Designing a minibinder against a putative phosphoglycerate mutase

The target is a putative phosphoglycerate mutase from Actinomycetota, and the sequence used here may be a single domain of it.

Target sequence: MARPQGQSGPSLLGEDETELAPLAPASARSLVIEADGGSRGNPGPAAYGALVRDAESGDVLDEEGRVIGTTTNNVAEYSGLIAGLEMARAIDPGAALEVRMDSRLVIEQMAGRWKIKHPSMRPLALQARDLVPARVQWTWVPRERNKAADALVNKALDGTPVTRHG

Starting binder, a 71-residue helical miniprotein: QETELDIMQEMYDAKDNIPQELSEETRAKLKAKLAEAEKYADNPELRKIMVEKFHEYRKMLAKAKEELAKQ

Backbone model:
């Protein structure tokens, strides 16, 4: 119910009101996305894994692991990010997000610290950007701290995908 | 004059972009060199070593591309 004070930024650019994408009202909730992707062979058979946790309780609120055909590790990583963002938005579009991934490339590019140079990444990064809420933190984590998402990737590649609820 | 961070980004990009027309043996050697360089990326004091290993990667890739072009 509570909303942060003093963070309104209205646009008064006349007829261009459609460029003011409505943001969901801020919620008191915080969510954590854990996401991963990989391919066997790189390129090769690829999958992503993503889950969303409630930040306070640590409970997994939704999760998905899905094959995406033959592609590269970085395409799979971005695909997992997109799936995590979609699930988080479905759960609570106003929540603050922390995104945790073991891909330095994806985290740094989404945080704006690195340029996106490869053409195959640009459409995915733009898609992810459109899903990012007003309050987001980008956190790189080492591989051993991303095991839940990694397990979803491996399950999907091994023939046991997990379908998101929302 | 590339910075260490620029080289680190190029290294992570390169992992996805080893030319598929190279032999499996050549691609494996290139992947191993990138993995070797990556070992030094997370510690700022060791990034000079990462840079050295990535320059070795660049030389290996250039030579592999030259040999492929002769075919």
């Amino acid at each position: 119910m509570a909303r942060p004070q003093g963070q309104s930024g209205p646009s008064l650019l006349g007829e261009d009101e459609t460029e003011l994408a409505p943001l969901a009202p801020a919620s008191a909730r915080s969510l954590v996305i854990e996401a991963d992707g990989g391919s066997r062979g790189n390129p090769g058979p690829a999958a992503y894994g993503a889950l969303v946790r409630d930040a306070e309780s640590g409970d997994v609120l939704d999760e998905e692991g899905r094959v995406i055909g033959t592609t590269t590790n970085n395409v799979a990583e971005y695909s997992g990010l997109i799936a995590g963002l979609e699930m988080a938005r479905a759960i609570d579009p106003g929540a603050a997000l922390e995104v945790r991934m073991d891909s330095r490339l994806v985290i740094e590019q989404m945080a704006g610290r690195w340029k996106i140079k490869h053409p195959s990444m640009r459409p995915l990064a733009l898609q992810a950007r459109d899903l990012v809420p007003a309050r987001v933190q980008w956190t790189w984590v080492p591989r051993e701290r991303n095991k839940a998402a990694d397990a979803l990737v491996n399950k999907a590649l091994d023939g046991t995908p997990v379908t998101r609820h929302g | 004059q590339e910075t260490e961070l620029d080289i680190m980004q190029e290294m992570y990009d390169a992992k996805d972009n080893i030319p598929q027309e190279l032999s499996e043996e050549t691609r494996a050697k290139l992947k191993a060199k990138l993995a070797e360089a990556e070992k030094y990326a997370d510690n700022p004091e060791l990034r000079k070593i990462m840079v050295e290993k990535f320059h070795e990667y660049r030389k290996m890739l250039a030579k592999a591309k030259e040999e492929l072009a002769k075919q």

The site on the target takes in loop residues G41, N42, P43, T72, W114, K115, K117 and H118, helical residues N73, N74, V75, R104, L105 and Q109, and W140 on a strand. Every structure below, and every gain or loss in binding, is computed rather than measured. Each variant makes one substitution in the running best, initially the starting binder, which has no reliably modelled position on the target.

Should Q9→N, which shortens an amide side chain in the binder's first helix, go into affinity maturation? Q9 has no dependable contacts to judge by. No; the substitution is predicted to undermine binding. The variant's placement is also uncertain, so contacts cannot explain the drop.

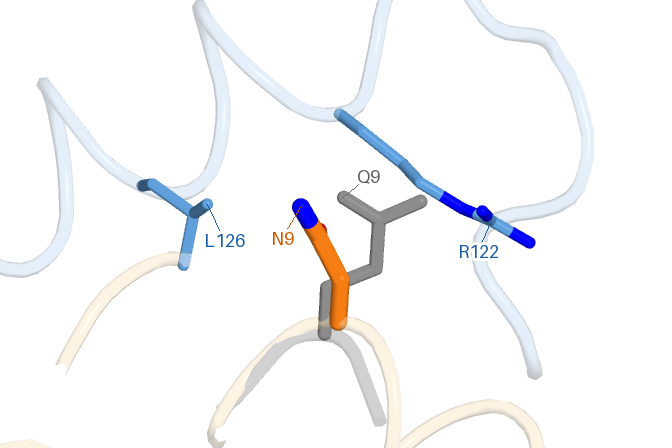
Q9→N near target R122 and L126, with the old binder laid onto the new pose, the old side chain gray, the new one orange and target residues blue. Only one of the repeated predictions is pictured each time, with dashes for its possible hydrogen bonds; only those that persist from model to model count as bonds in the text.

Where does D16→N land relative to the running best? It removes a negative charge from the first helix, at a residue with no established partners. The prediction puts it below. The binder remains unsettled, and any role for the charge is unclear at this stage.

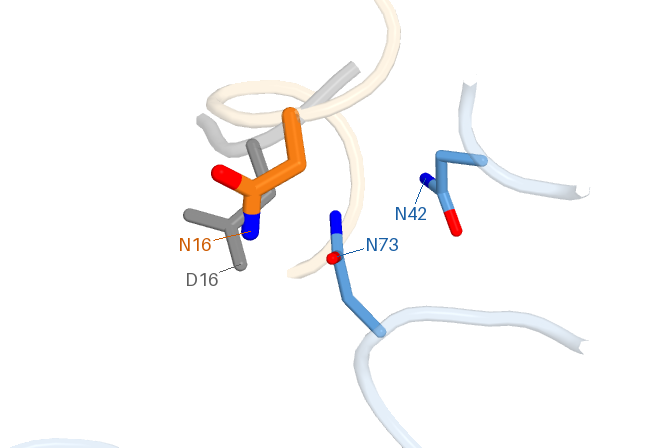
D16→N near target N42 and N73, with the old binder laid onto the new pose.

Is Y12→L predicted to bind less or more avidly than the running best? Here a first-helix aromatic ring, its contacts still undefined, becomes a branched aliphatic group. Less avidly, by the prediction. No trustworthy complex emerges to show why.

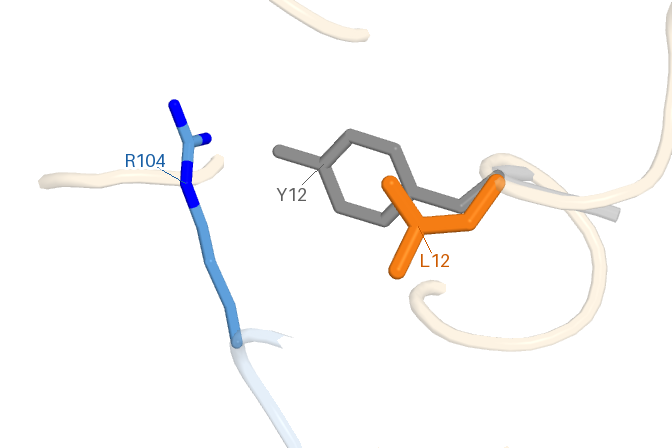
Y12→L near target R104, with the old binder laid onto the new pose.

Should K31→Y be adopted? It puts an aromatic ring in place of a second-helix lysine whose partners are unknown. No; it is expected to weaken binding. Y31 cannot be placed reliably against the target either, leaving the cause open.

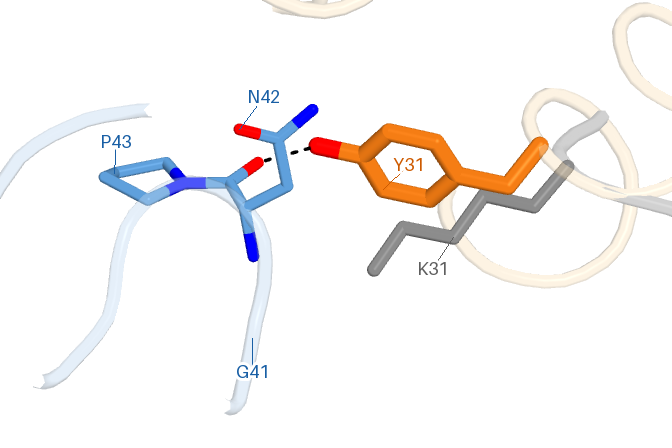
K31→Y with target G41, N42 and P43.

Where does Y12→A land, with the same unplaced tyrosine cut back to a methyl group? Below the running best, as computed, and still without a definite binding position. Since leucine and alanine both fall short, the large ring or its hydroxyl may matter.

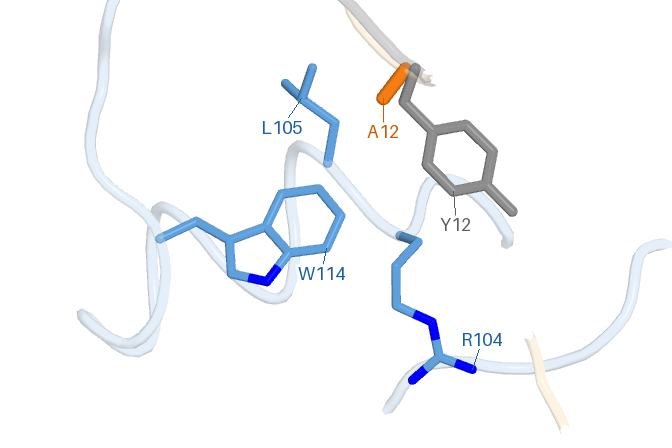
Y12→A with target R104, L105 and W114.

Is the modelled binding less or more avid with K31→Q, which makes the unplaced lysine neutral but keeps it polar? It is predicted to be less avid. The complex stays ill defined, though the two results here suggest that lysine offers something beyond polarity.

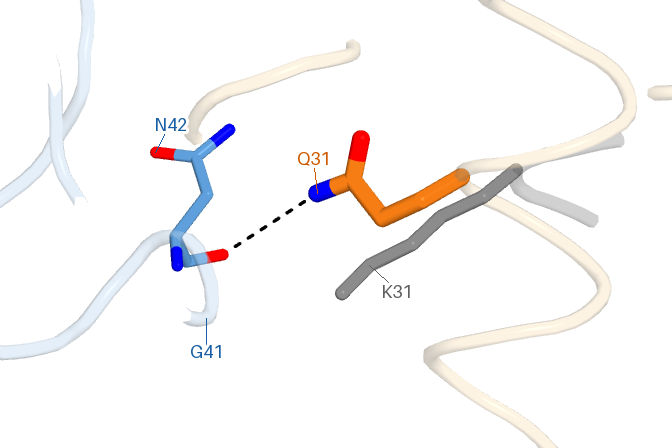
K31→Q with target G41 and N42.

Does L5→M belong in affinity maturation? L5, early in the first helix, has no known contacts, and methionine is a more flexible, unbranched hydrophobe. Yes; it is predicted to boost binding, and the variant becomes the running best. The binder now takes a defined position, in which M5 only grazes target W114. So light a touch hardly explains the gain, which may instead reflect how the helix settles.

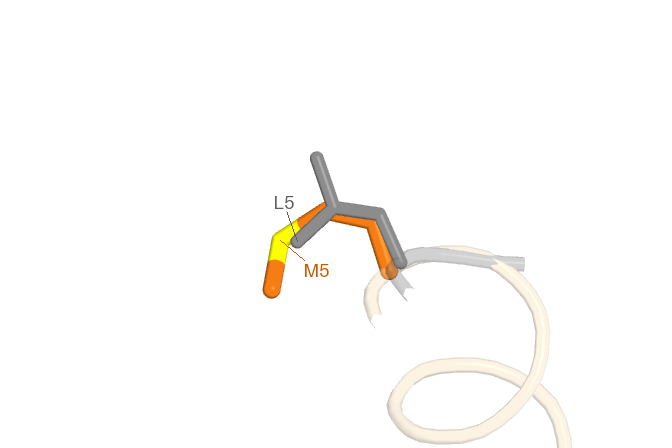
L5→M, with no target residue near enough to draw.

Where does L22→F fall against this new running best? L22 lies in a binder loop and makes no lasting contact with the target. The variant is predicted to fall below it, and the defined placement is lost. The larger ring may disturb the binder's own packing.

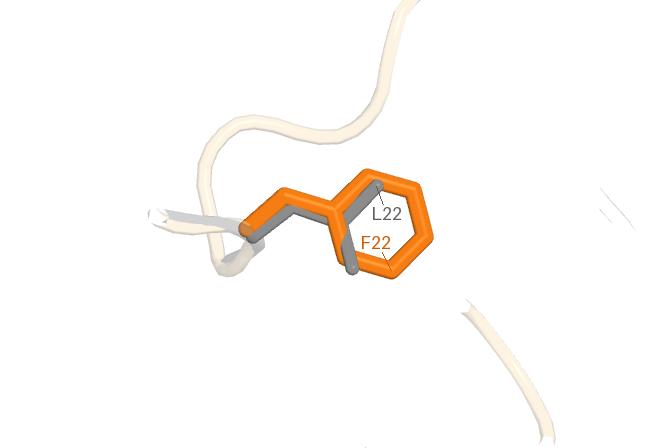
L22→F laid onto the earlier design's pose, with no target residue near enough to draw.

Is D16→N expected to bind less or more avidly now that M5 is present? In this setting D16 hydrogen-bonds to target N42, T72 and N74, including the N74 backbone, and rests against T72 and N74. The variant is predicted to bind far less avidly, and it has no reliable placement. Asparagine is nearly the same size, but it lacks the charge and swaps an accepting oxygen for a donating NH2, probably a poor match for a pocket offering a backbone NH and polar side chains.

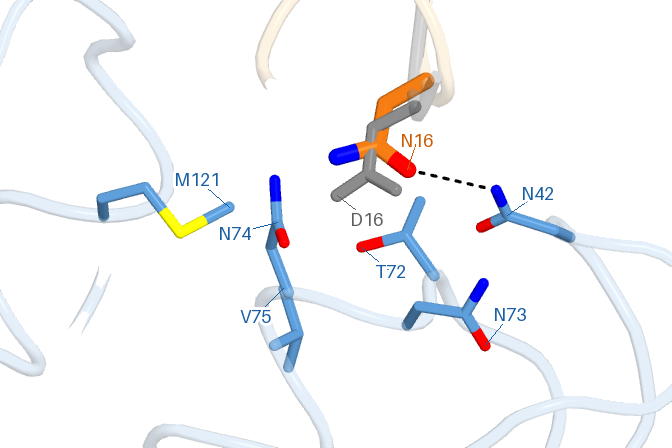
D16→N with target N42, T72, N73, N74, V75 and M121.

Should D16→E be taken up, keeping the charge at that hydrogen-bonded position but adding a methylene? No; it is predicted to impair binding, and the complex again becomes uncertain. Charge alone appears insufficient, perhaps because the longer side chain overshoots the aspartate's partners.

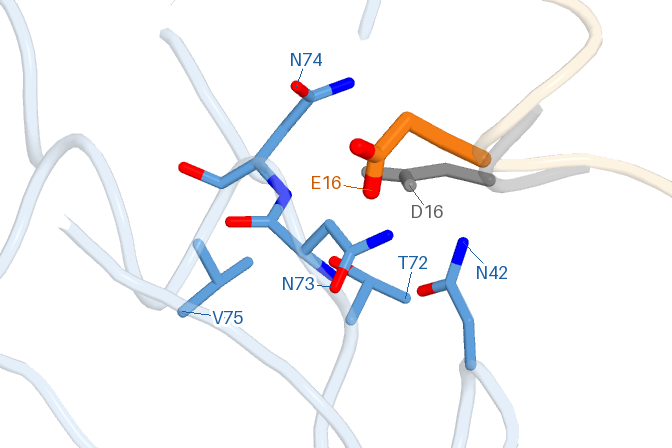
D16→E laid onto the earlier design's pose, with target N42, T72, N73, N74 and V75.

Where does F54→V land? It shrinks a third-helix residue that has no persistent contact with the target. Above the running best, according to the prediction, so V54 is carried forward alongside M5. Valine makes no lasting target contact either. The interface does not explain the gain, and a change in how the binder's helices fit together is one possibility.

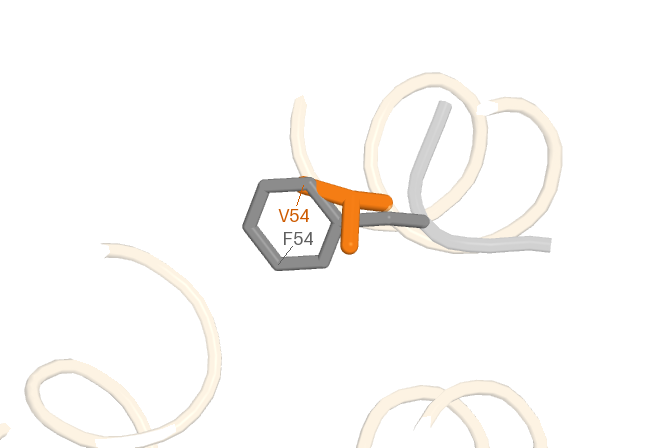
F54→V, with no target residue near enough to draw.

Is Q20→H predicted to make the binder less or more avid? Q20 sits in a binder loop and leans on target P43. Less avid, as modelled. H20 keeps no steady hold on the target, which suggests that flexible glutamine lies against the proline more readily than a rigid imidazole does.

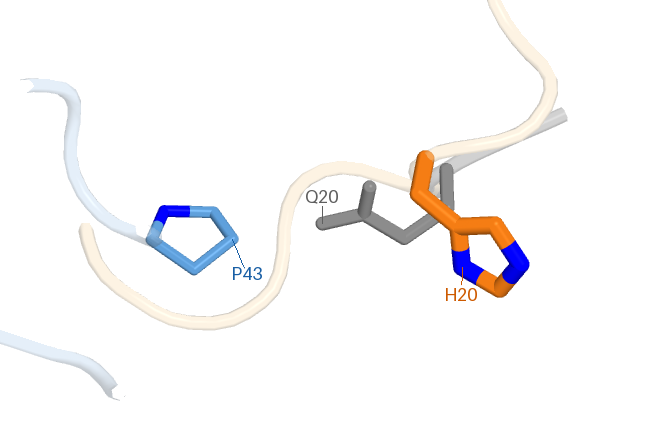
Q20→H with target P43.

Should K15→Y go forward? K15, in the first helix, hydrogen-bonds to target N42 through its own backbone. No; it is predicted to undermine binding severely, and the binder loses its defined position. Tyrosine has the same backbone groups, so the ring may be crowding its neighbours and displacing the helix.

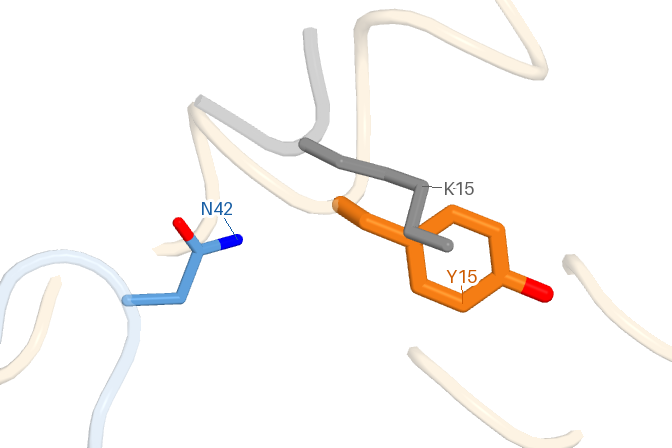
K15→Y with target N42.

Where does K31→H stand relative to the running best? The binder's K31 now has clear partners, hydrogen-bonding to the backbone of target G41 and N42. The variant is computed to stand below it. H31 only brushes those residues, probably because histidine lacks the reach and steady positive charge that suit lysine to backbone carbonyls.

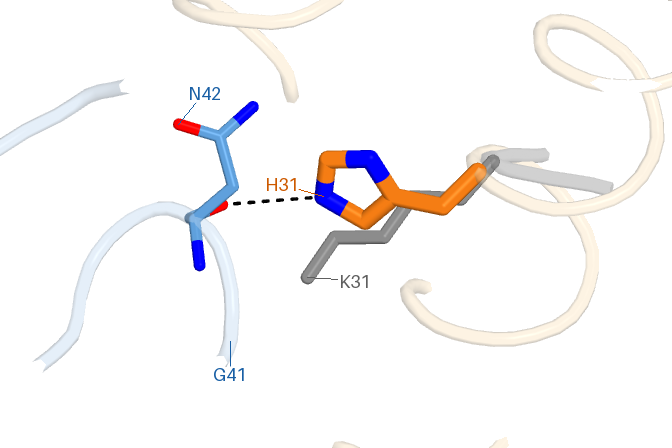
K31→H with target G41 and N42.

Is Q9→R computed to be less or more avid than the running best? Q9 now lies against target W114 and K117 and hydrogen-bonds to the backbone of K115. The prediction is less avid. R9 still rests on W114, but it loses the hydrogen bond and brings a positive charge close to K117. Repulsion is a likely cost, and the earlier result with neutral asparagine hints that length matters too.

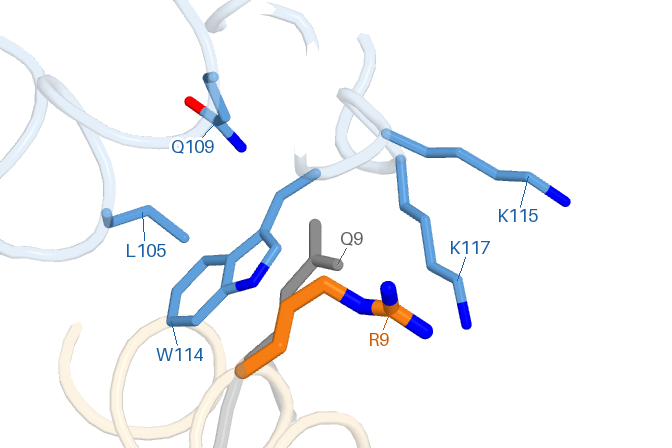
Q9→R with target L105, Q109, W114, K115 and K117.

Should K31→Y be accepted in the present background, where the lysine bonds to the backbone of target G41 and N42? No; it is expected to reduce binding. Y31 keeps a hydrogen bond to the N42 backbone but loses the one to G41. A hydroxyl on a stiff ring seems only a partial substitute for lysine's flexible, charged tip, and glutamine and histidine likewise lack that combination.

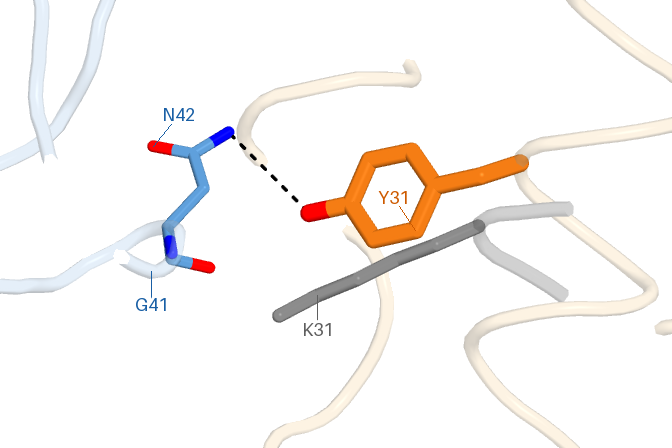
K31→Y with target G41 and N42.

Where does D16→P land, with proline replacing the aspartate that bonds to target N42, T72 and N74? Far below the running best in the prediction, with no dependable placement. Proline cannot make those side-chain hydrogen bonds, and it may also distort the first helix.

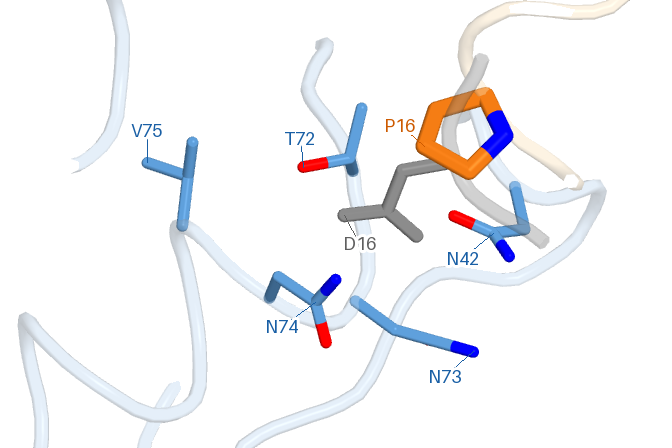
D16→P with target N42, T72, N73, N74 and V75.

Is D13→E predicted to bind less or more avidly? D13, in the first helix, only skims target L105, Q109 and K117. Far more avidly, as computed, and the variant becomes the running best. E13 packs against L105, while the binder's Y12 gives up its own contact with that leucine. The extra methylene probably gives the side chain enough reach to cover this hydrophobic spot, and glutamate also suits helices better than aspartate does.

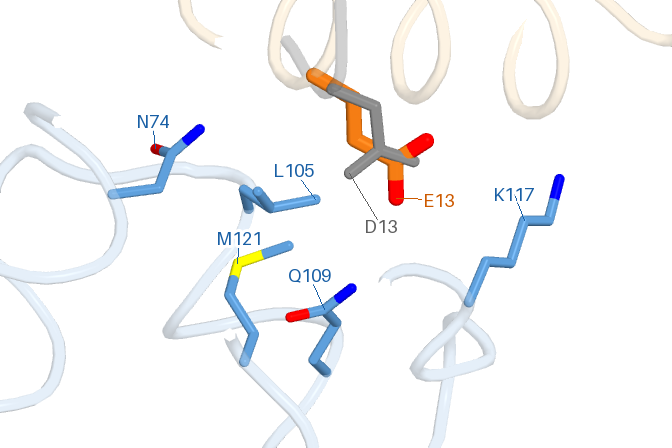
D13→E with target N74, L105, Q109, K117 and M121.

Should D16→Q join these substitutions? It puts a longer, neutral amide where the aspartate bonds to target N42, T72 and N74. No; it is predicted to weaken binding greatly. Q16 rests on N74 and bonds to N42 through its own backbone, but the aspartate's side-chain bonds are gone. The binder also loses the hydrogen bonds from its Y12 backbone to target N74 and from its K31 to the G41 backbone. Together with the other replacements here, this suggests that a short carboxylate holds the surrounding interface in register.

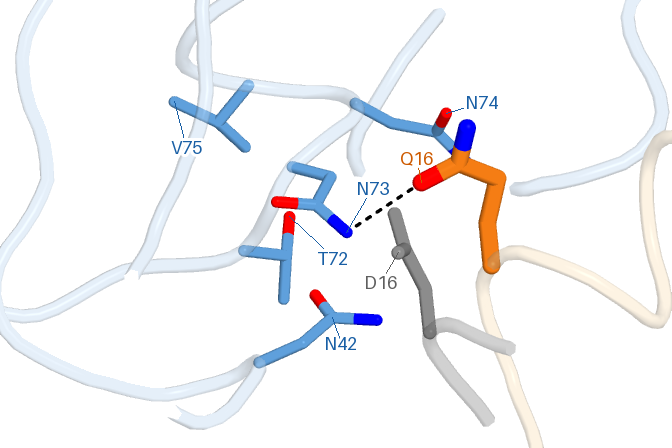
D16→Q with target N42, T72, N73, N74 and V75.

The best design overall is L5→M/D13→E/F54→V. It is predicted to bind far better than the starting binder, and its modelled interface is well defined.

Final sequence: QETEMDIMQEMYEAKDNIPQELSEETRAKLKAKLAEAEKYADNPELRKIMVEKVHEYRKMLAKAKEELAKQ

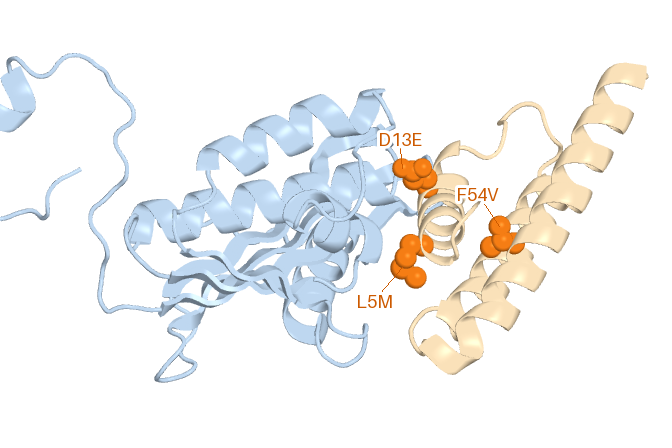
The final complex, with the target pale blue, the binder pale orange and the side chains that differ from the start shown as orange spheres.

For this target, the predictions favor a binder whose first helix bridges a polar pocket and a hydrophobic patch. The pocket, formed by target N42, T72 and N74, calls for aspartate at binder position 16, where both charge and short reach appear necessary. The backbones of binder Y12 and K15 add hydrogen bonds to target N74 and N42, respectively. Nearby, a long, flexible lysine at binder position 31 suits the backbone of target G41 and N42, and glutamine at position 20 suits target P43.

At the patch, binder M8, Q9 and Y12 gather on target W114. The predictions favor tyrosine at position 12, which also lies against target R104, and neutral glutamine at position 9, which packs on target L105 and K117 and bonds to the K115 backbone. Position 13 does better with glutamate, long enough to rest on target L105. Binder D42 also meets target W140, although neither it nor M8 is tested by substitution. Methionine at position 5 and valine at position 54 are favored for reasons the contacts leave unexplained.

The predictions argue against replacing the binder's D16, shrinking Y12, shortening Q9 or making it positive beside target K117, and putting the rings tried here at binder positions 15, 20, 22 or 31.